Designing a nanobody against a RelE/ParE family toxin

This site asks a binder to cover exposed aromatic and aliphatic side chains while also satisfying the charges, amides and strand backbone around them. It lies on a RelE/ParE family toxin from a Campylobacterales toxin-antitoxin system. Every structure and binding effect described here is computed, with nothing measured.

Target sequence: MNILFLEIAEQEFYDSQDYYEEQQTNLGEKFKKEIFNTLKRIQRFPNMYAEIRKDIRKCVVNKFPFNLLYSVEENHILIIAIAHHHRKPDYWVERISSVTR

Starting nanobody: DVQLVESGGGLVQAGGSLRLSCAASGFTFSKAAMYWGRQAPGKGREWVSGIDSRGRMTAYASSVKGRFTISRDNAKNTLYLQMNNLKPEDTALYYCARGSRFNLFPDDDFGVHWGQGTQVTVSS

A model of the two together, with the target as the first chain:
Amino acid sequence: MNILFLEIAEQEFYDSQDYYEEQQTNLGEKFKKEIFNTLKRIQRFPNMYAEIRKDIRKCVVNKFPFNLLYSVEENHILIIAIAHHHRKPDYWVERISSVTR
Amino acid sequence: DVQLVESGGGLVQAGGSLRLSCAASGFTFSKAAMYWGRQAPGKGREWVSGIDSRGRMTAYASSVKGRFTISRDNAKNTLYLQMNNLKPEDTALYYCARGSRFNLFPDDDFGVHWGQGTQVTVSS
Repeated sequence: MNILFLEIAEQEFYDSQDYYEEQQTNLGEKFKKEIFNTLKRIQRFPNMYAEIRKDIRKCVVNKFPFNLLYSVEENHILIIAIAHHHRKPDYWVERISSVTR
Repeated sequence: DVQLVESGGGLVQAGGSLRLSCAASGFTFSKAAMYWGRQAPGKGREWVSGIDSRGRMTAYASSVKGRFTISRDNAKNTLYLQMNNLKPEDTALYYCARGSRFNLFPDDDFGVHWGQGTQVTVSS
């Protein structure tokens, strides 16, 4: 099943990876590895993780204080946010009202 | 006009290596997700590898993972595929493709614009 990212979710990945690499050499790469492990879990079990709004699910990223917010669409999984635990809980909600998912 | 021009193909013995290049023009390369695909004689197109616009996220078909490495140089508007430990089943026309959105595990419908391709032939 295909995994697509909203552009703003891609940007969140870049910003978070950069932040961790600035804290410690190779920490950004470890962050990327855990994001990919989380994406593989979602791809394998797309409906296993908690639904926090209609059609929007949350999967916890191991070892880092992040969640992946995603939806299961007809032909793909859409990554809506790569969200730090300290972000405002609903900061991403406007993203789901944009055009075609 | 969008143009994608592949080069670096050729005849190589099994176990050998090749490095493919794709020169891109006619669009903002640094804002586009890019892909390599291949087509063996008498077969459909197969996705090989993808890379996001910044070169941070890469993905590979299971048949090439660990042997092929996708990379990009946004200053030179060039996409690369380093192919190591080549096998006869890697024989195909290889082409680069521009995508509209980064797709981390695409199926067979991954590009909106394709190059003409470069032939890779691996002899046993």

Substitutions are always in the nanobody, and each round is compared with the parent sequence, meaning the best design so far.

Round 1. N103V changes a CDR3 asparagine lying against target N2 and L4. The modelled complex seems about as tightly bound, so the parent sequence stays. Valine keeps both neighbors, and binder R101 gains a hydrogen bond to the target F5 backbone, suggesting that the amide is dispensable.

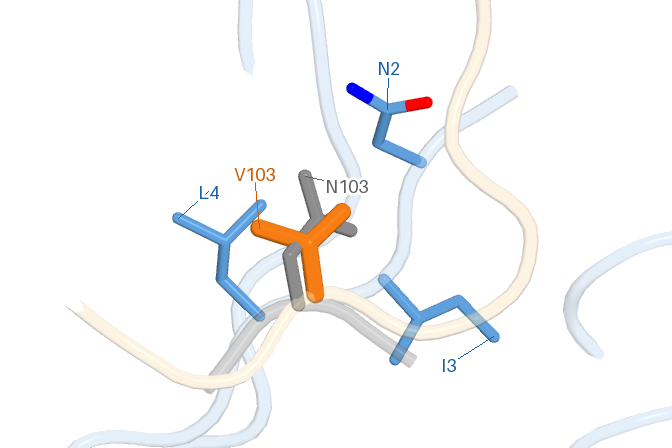
N103V beside target N2, I3 and L4, with the old side chain gray, the new one orange and target residues blue. Here and below, any dashes link polar atoms that lie close in one sampled model; the text follows the consensus of the predictions, so the two can differ.

Round 2. D52N alters a CDR2 aspartate that touches and hydrogen-bonds to target Y14, while F102R replaces a CDR3 ring resting on target F5. Binding is expected to fall sharply. No reliable pose emerges, and either substitution could be responsible.

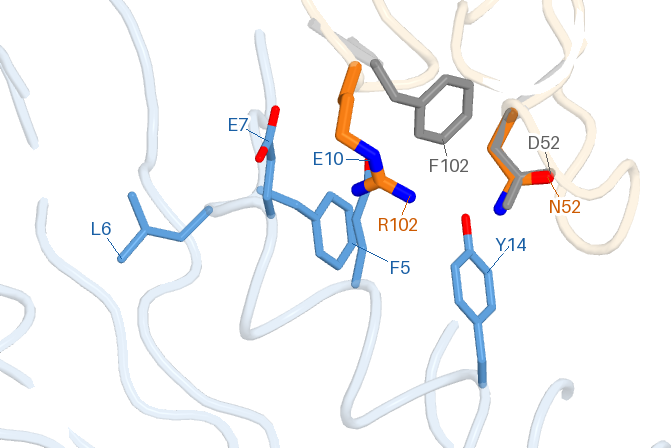
D52N and F102R overlaid on the earlier pose, near target F5, E10 and Y14.

Round 3. R54K swaps a CDR2 arginine that hydrogen-bonds to target Q11 and leans on Y14. For predicted binding, this is neither a clear gain nor a loss, and arginine stays. Lysine keeps only the Y14 contact, so the Q11 bond appears expendable.

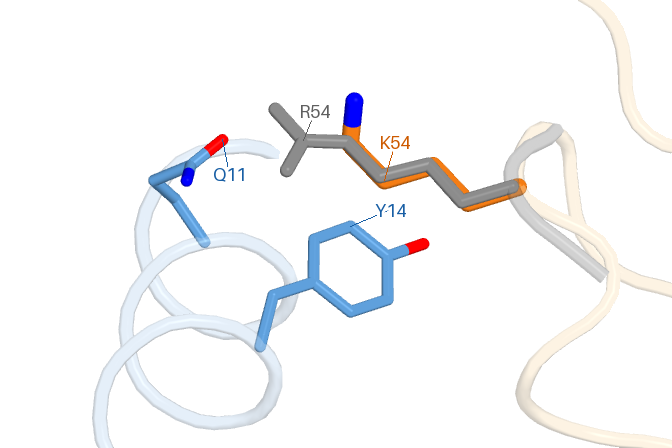
R54K with target Q11 and Y14.

Round 4. R101L replaces a CDR3 arginine touching target L4. This binder is predicted to hold far less tightly. Its placement becomes uncertain, and the L4 contact alone does not explain why.

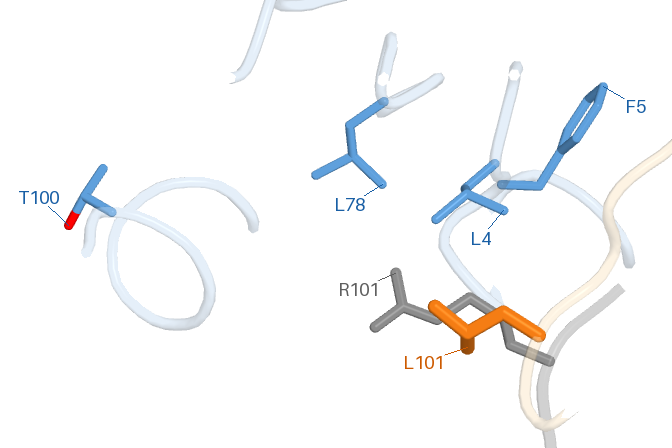
R101L among target L4, F5, L78 and T100.

Round 5. R54S shortens the side chain that reaches target Q11 and Y14. The modelled complex seems much more loosely bound, with no dependable pose. Since lysine is tolerated, length, positive charge or both probably matter.

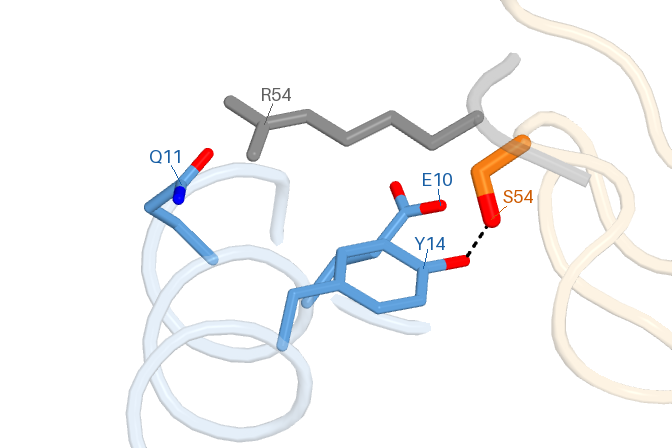
R54S near target E10, Q11 and Y14.

Round 6. F105W enlarges a CDR3 ring sitting against target I3 and Q43. Binding is expected to increase, and W105 joins the parent sequence. Tryptophan keeps those contacts and also reaches target L39 and K40, probably burying more nonpolar surface between strand and helix.

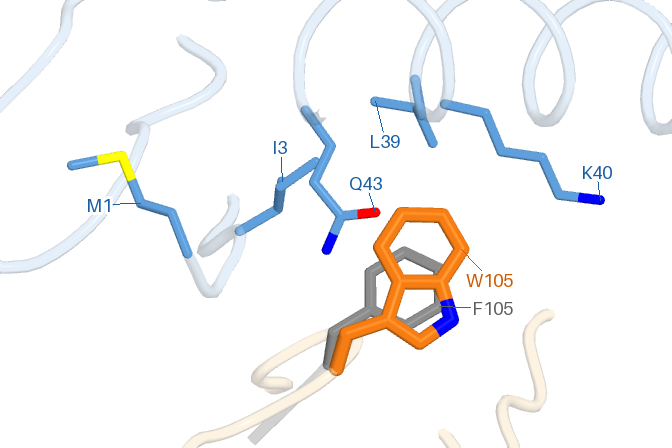
F105W with target I3, L39, K40 and Q43.

Round 7. T58I changes a CDR2 threonine that only grazes target F36. In predicted binding it is an improvement, and it is carried forward. Isoleucine makes equally little contact with F36, so the contacts leave the gain unexplained.

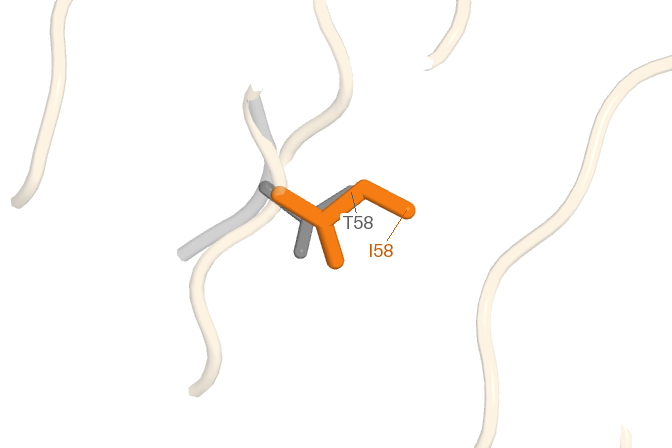
T58I, with no target residue close enough to draw.

Round 8. W105F restores phenylalanine where tryptophan spans target I3, L39, K40 and Q43. The nanobody is predicted to bind less tightly, so W105 stays. The smaller ring gives up L39 and K40, and binder D107 loses target M1. Binder L104 picks up L39, apparently without making up the difference.

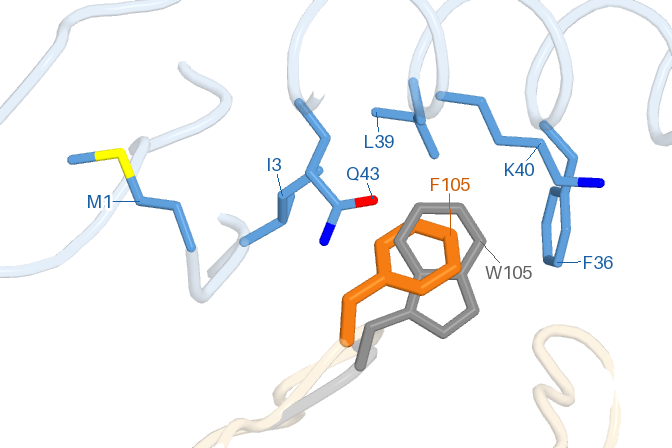
W105F with target M1, I3, L39, K40 and Q43.

Round 9. R54Y puts a ring in place of the arginine contacting target Q11 and Y14. The computed complex seems more loosely bound. Tyrosine still meets Y14, as binder M57 now does, but the Q11 bond is gone. Lysine also lacks that bond, so lost charge is the likelier cause.

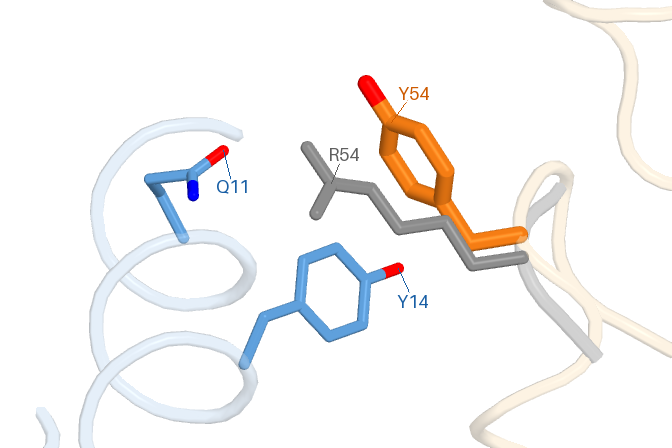
R54Y beside target Q11 and Y14.

Round 10. L104Y and P106N come together in CDR3. The leucine pairs its backbone with that of target I3 and nestles against F5 and F36, while the proline just brushes target N2. Binding is expected to drop steeply, and no pose is trustworthy. Tyrosine may crowd the patch, or losing proline may loosen the loop.

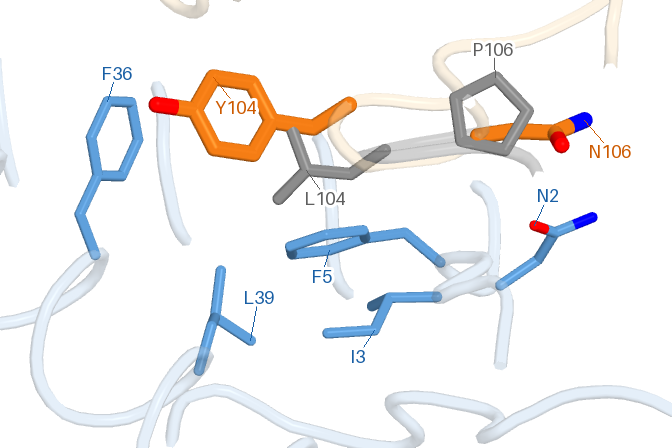
L104Y and P106N near target N2, I3, F5 and F36.

Round 11. R54W replaces the arginine at target Q11 and Y14, and F102N replaces the ring on target F5. The pair is a large step backward in predicted binding. The arrangement is unresolved, and lost charge, added bulk or lost aromatic packing could each contribute.

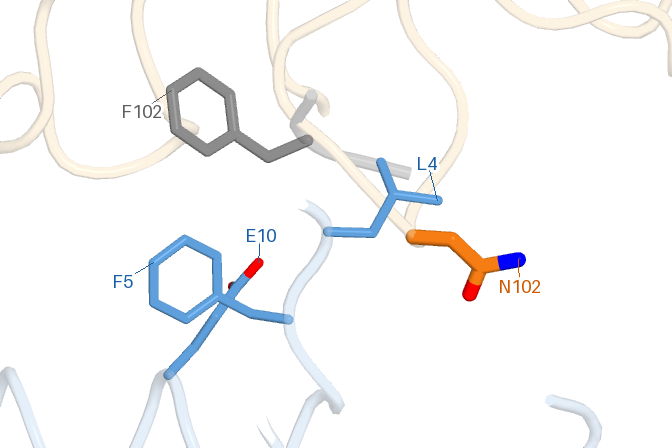
F102N overlaid on the earlier pose, with target L4, F5 and E10.

Round 12. R54S again removes the arginine at target Q11 and Y14, now alongside D107E, which lengthens a CDR3 aspartate hydrogen-bonded to target M1 and N2. This binder is predicted to bind much less tightly and cannot be placed reliably. R54S alone does the same, so little can be said about D107E.

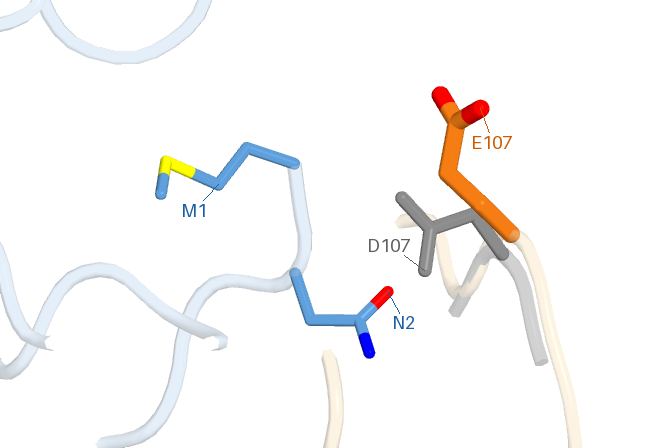
D107E beside target M1 and N2.

Round 13. S53I adds bulk to a CDR2 serine that skims target Y14. The modelled complex seems looser, and serine stays. Isoleucine hardly touches Y14 either, binder D52 now sits near the like-charged target E10, and binder N103 loses a hydrogen bond to target N2. The cost may therefore be indirect.

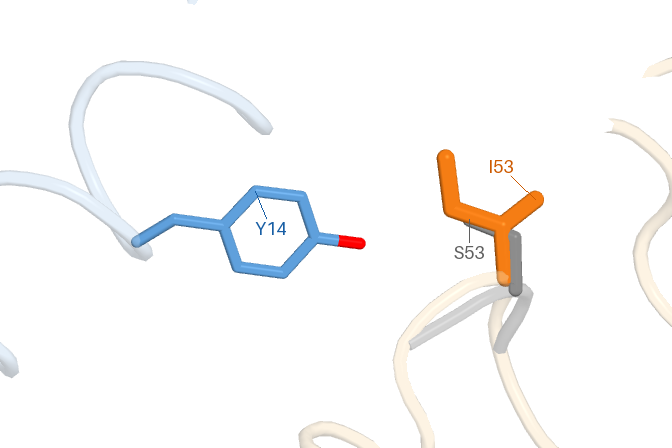
S53I with target Y14.

Round 14. S30D changes a CDR1 serine with no steady target contact, and I58E replaces the isoleucine grazing target F36. Binding is expected to increase, and both enter the parent sequence. E58 forms a salt bridge with target K32, while D30 finds no lasting partner. Binder R56 gains a hydrogen bond to the target Y14 backbone, binder L104 settles against target I3, and binder K65 no longer sits near the like charge of target K40, although binder D107 loses its backbone bond to target N2. The salt bridge is a plausible cause, but this round cannot separate the substitutions.

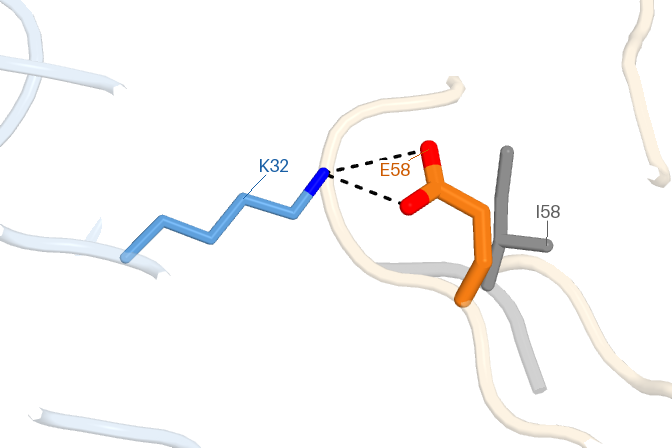
I58E with target K32.

Round 15. D52F replaces the aspartate hydrogen-bonded to target Y14. For predicted binding it is a major setback, leaving no credible pose. Phenylalanine cannot make that bond and may be too bulky here.

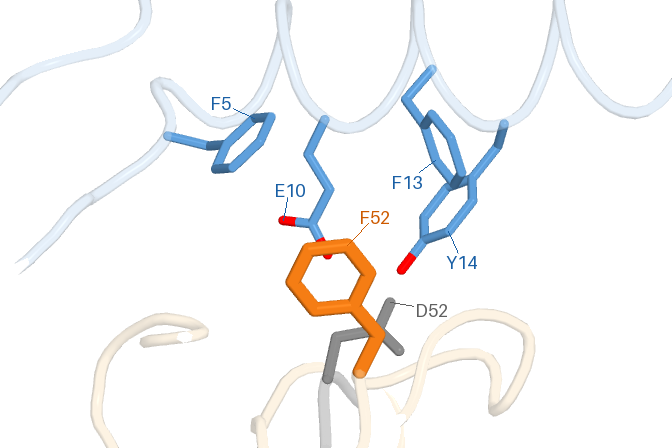
D52F among target F5, E10, F13 and Y14.

Round 16. R56I removes a CDR2 arginine that forms a salt bridge with target D18 and hydrogen-bonds to Y14, Q17 and K32, while L104V shortens the leucine on target I3, F5 and F36. The nanobody is predicted to grip far less tightly. Its position is uncertain, and the loss could come from the polar network, the nonpolar packing or both.

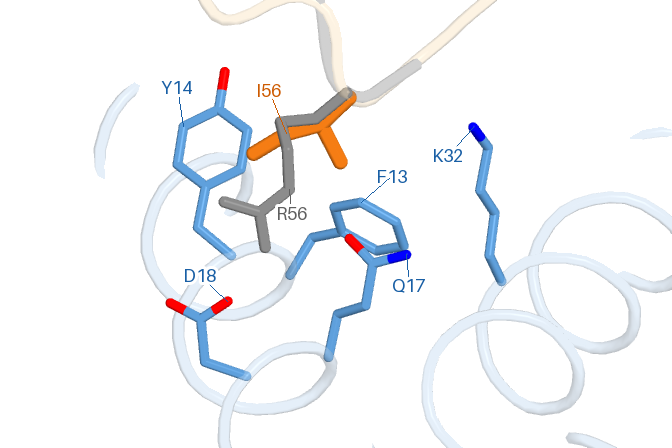
R56I overlaid on the earlier pose, near target Y14, Q17, D18 and K32.

Round 17. E58L replaces the glutamate paired with target K32. The computed complex seems far more loosely bound. Leucine only brushes target F36. Binder R56 loses its bond to the target Y14 backbone and binder L104 leaves target F5, though binder D107 regains its backbone bond to target N2. With binder D30 unchanged, this supports a real role for the salt bridge.

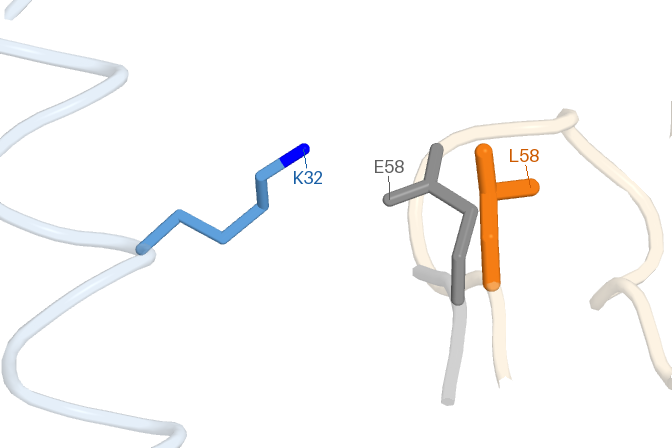
E58L with target K32.

Round 18. R56L and E58L replace the arginine engaging target Y14, Q17, D18 and K32 and the glutamate paired with K32. Binding is expected to decrease greatly, and the parent sequence stands. No convincing pose remains, plausibly because leucine can supply neither salt bridge, but E58L is already very costly alone.

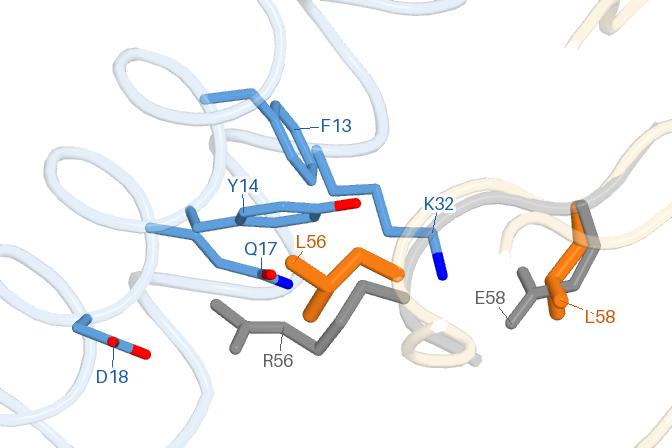
R56L and E58L overlaid on the earlier pose, near target Y14, Q17, D18 and K32.

The best design is the one from round 14. It carries S30D, T58E and F105W, and is predicted to bind far better than the starting nanobody.

Final sequence: DVQLVESGGGLVQAGGSLRLSCAASGFTFDKAAMYWGRQAPGKGREWVSGIDSRGRMEAYASSVKGRFTISRDNAKNTLYLQMNNLKPEDTALYYCARGSRFNLWPDDDFGVHWGQGTQVTVSS

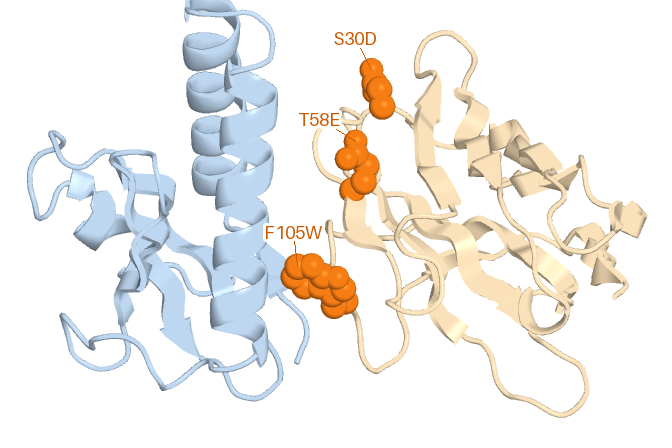
The whole final complex, with the target pale blue, the binder pale orange and side chains that differ from the start as orange spheres.

Against this target, the predictions favor a nonpolar center with well-matched charges beside it. In CDR3, that means L104 pairing with the target strand at I3 and covering F5 and F36, and tryptophan rather than phenylalanine at 105 to reach target L39 and K40. Binder M57, never varied, covers target F5, F13 and F36 from CDR2. Binder R101, beside target L4 and F5, is strongly preferred to leucine, whereas position 103 accepts asparagine or valine.

Along the target's helices, the predictions favor aspartate at binder position 52 for Y14, a long positive side chain at 54 over the same ring, and glutamate at 58 for K32. Binder R56, opposite target D18, also looks worth keeping, although it is only ever changed in pairs, as are binder positions 30, 102, 104, 106 and 107. The substitutions to avoid are bulky nonpolar residues at 52 or 53, neutral ones at 54, and leucine in place of the glutamate at 58.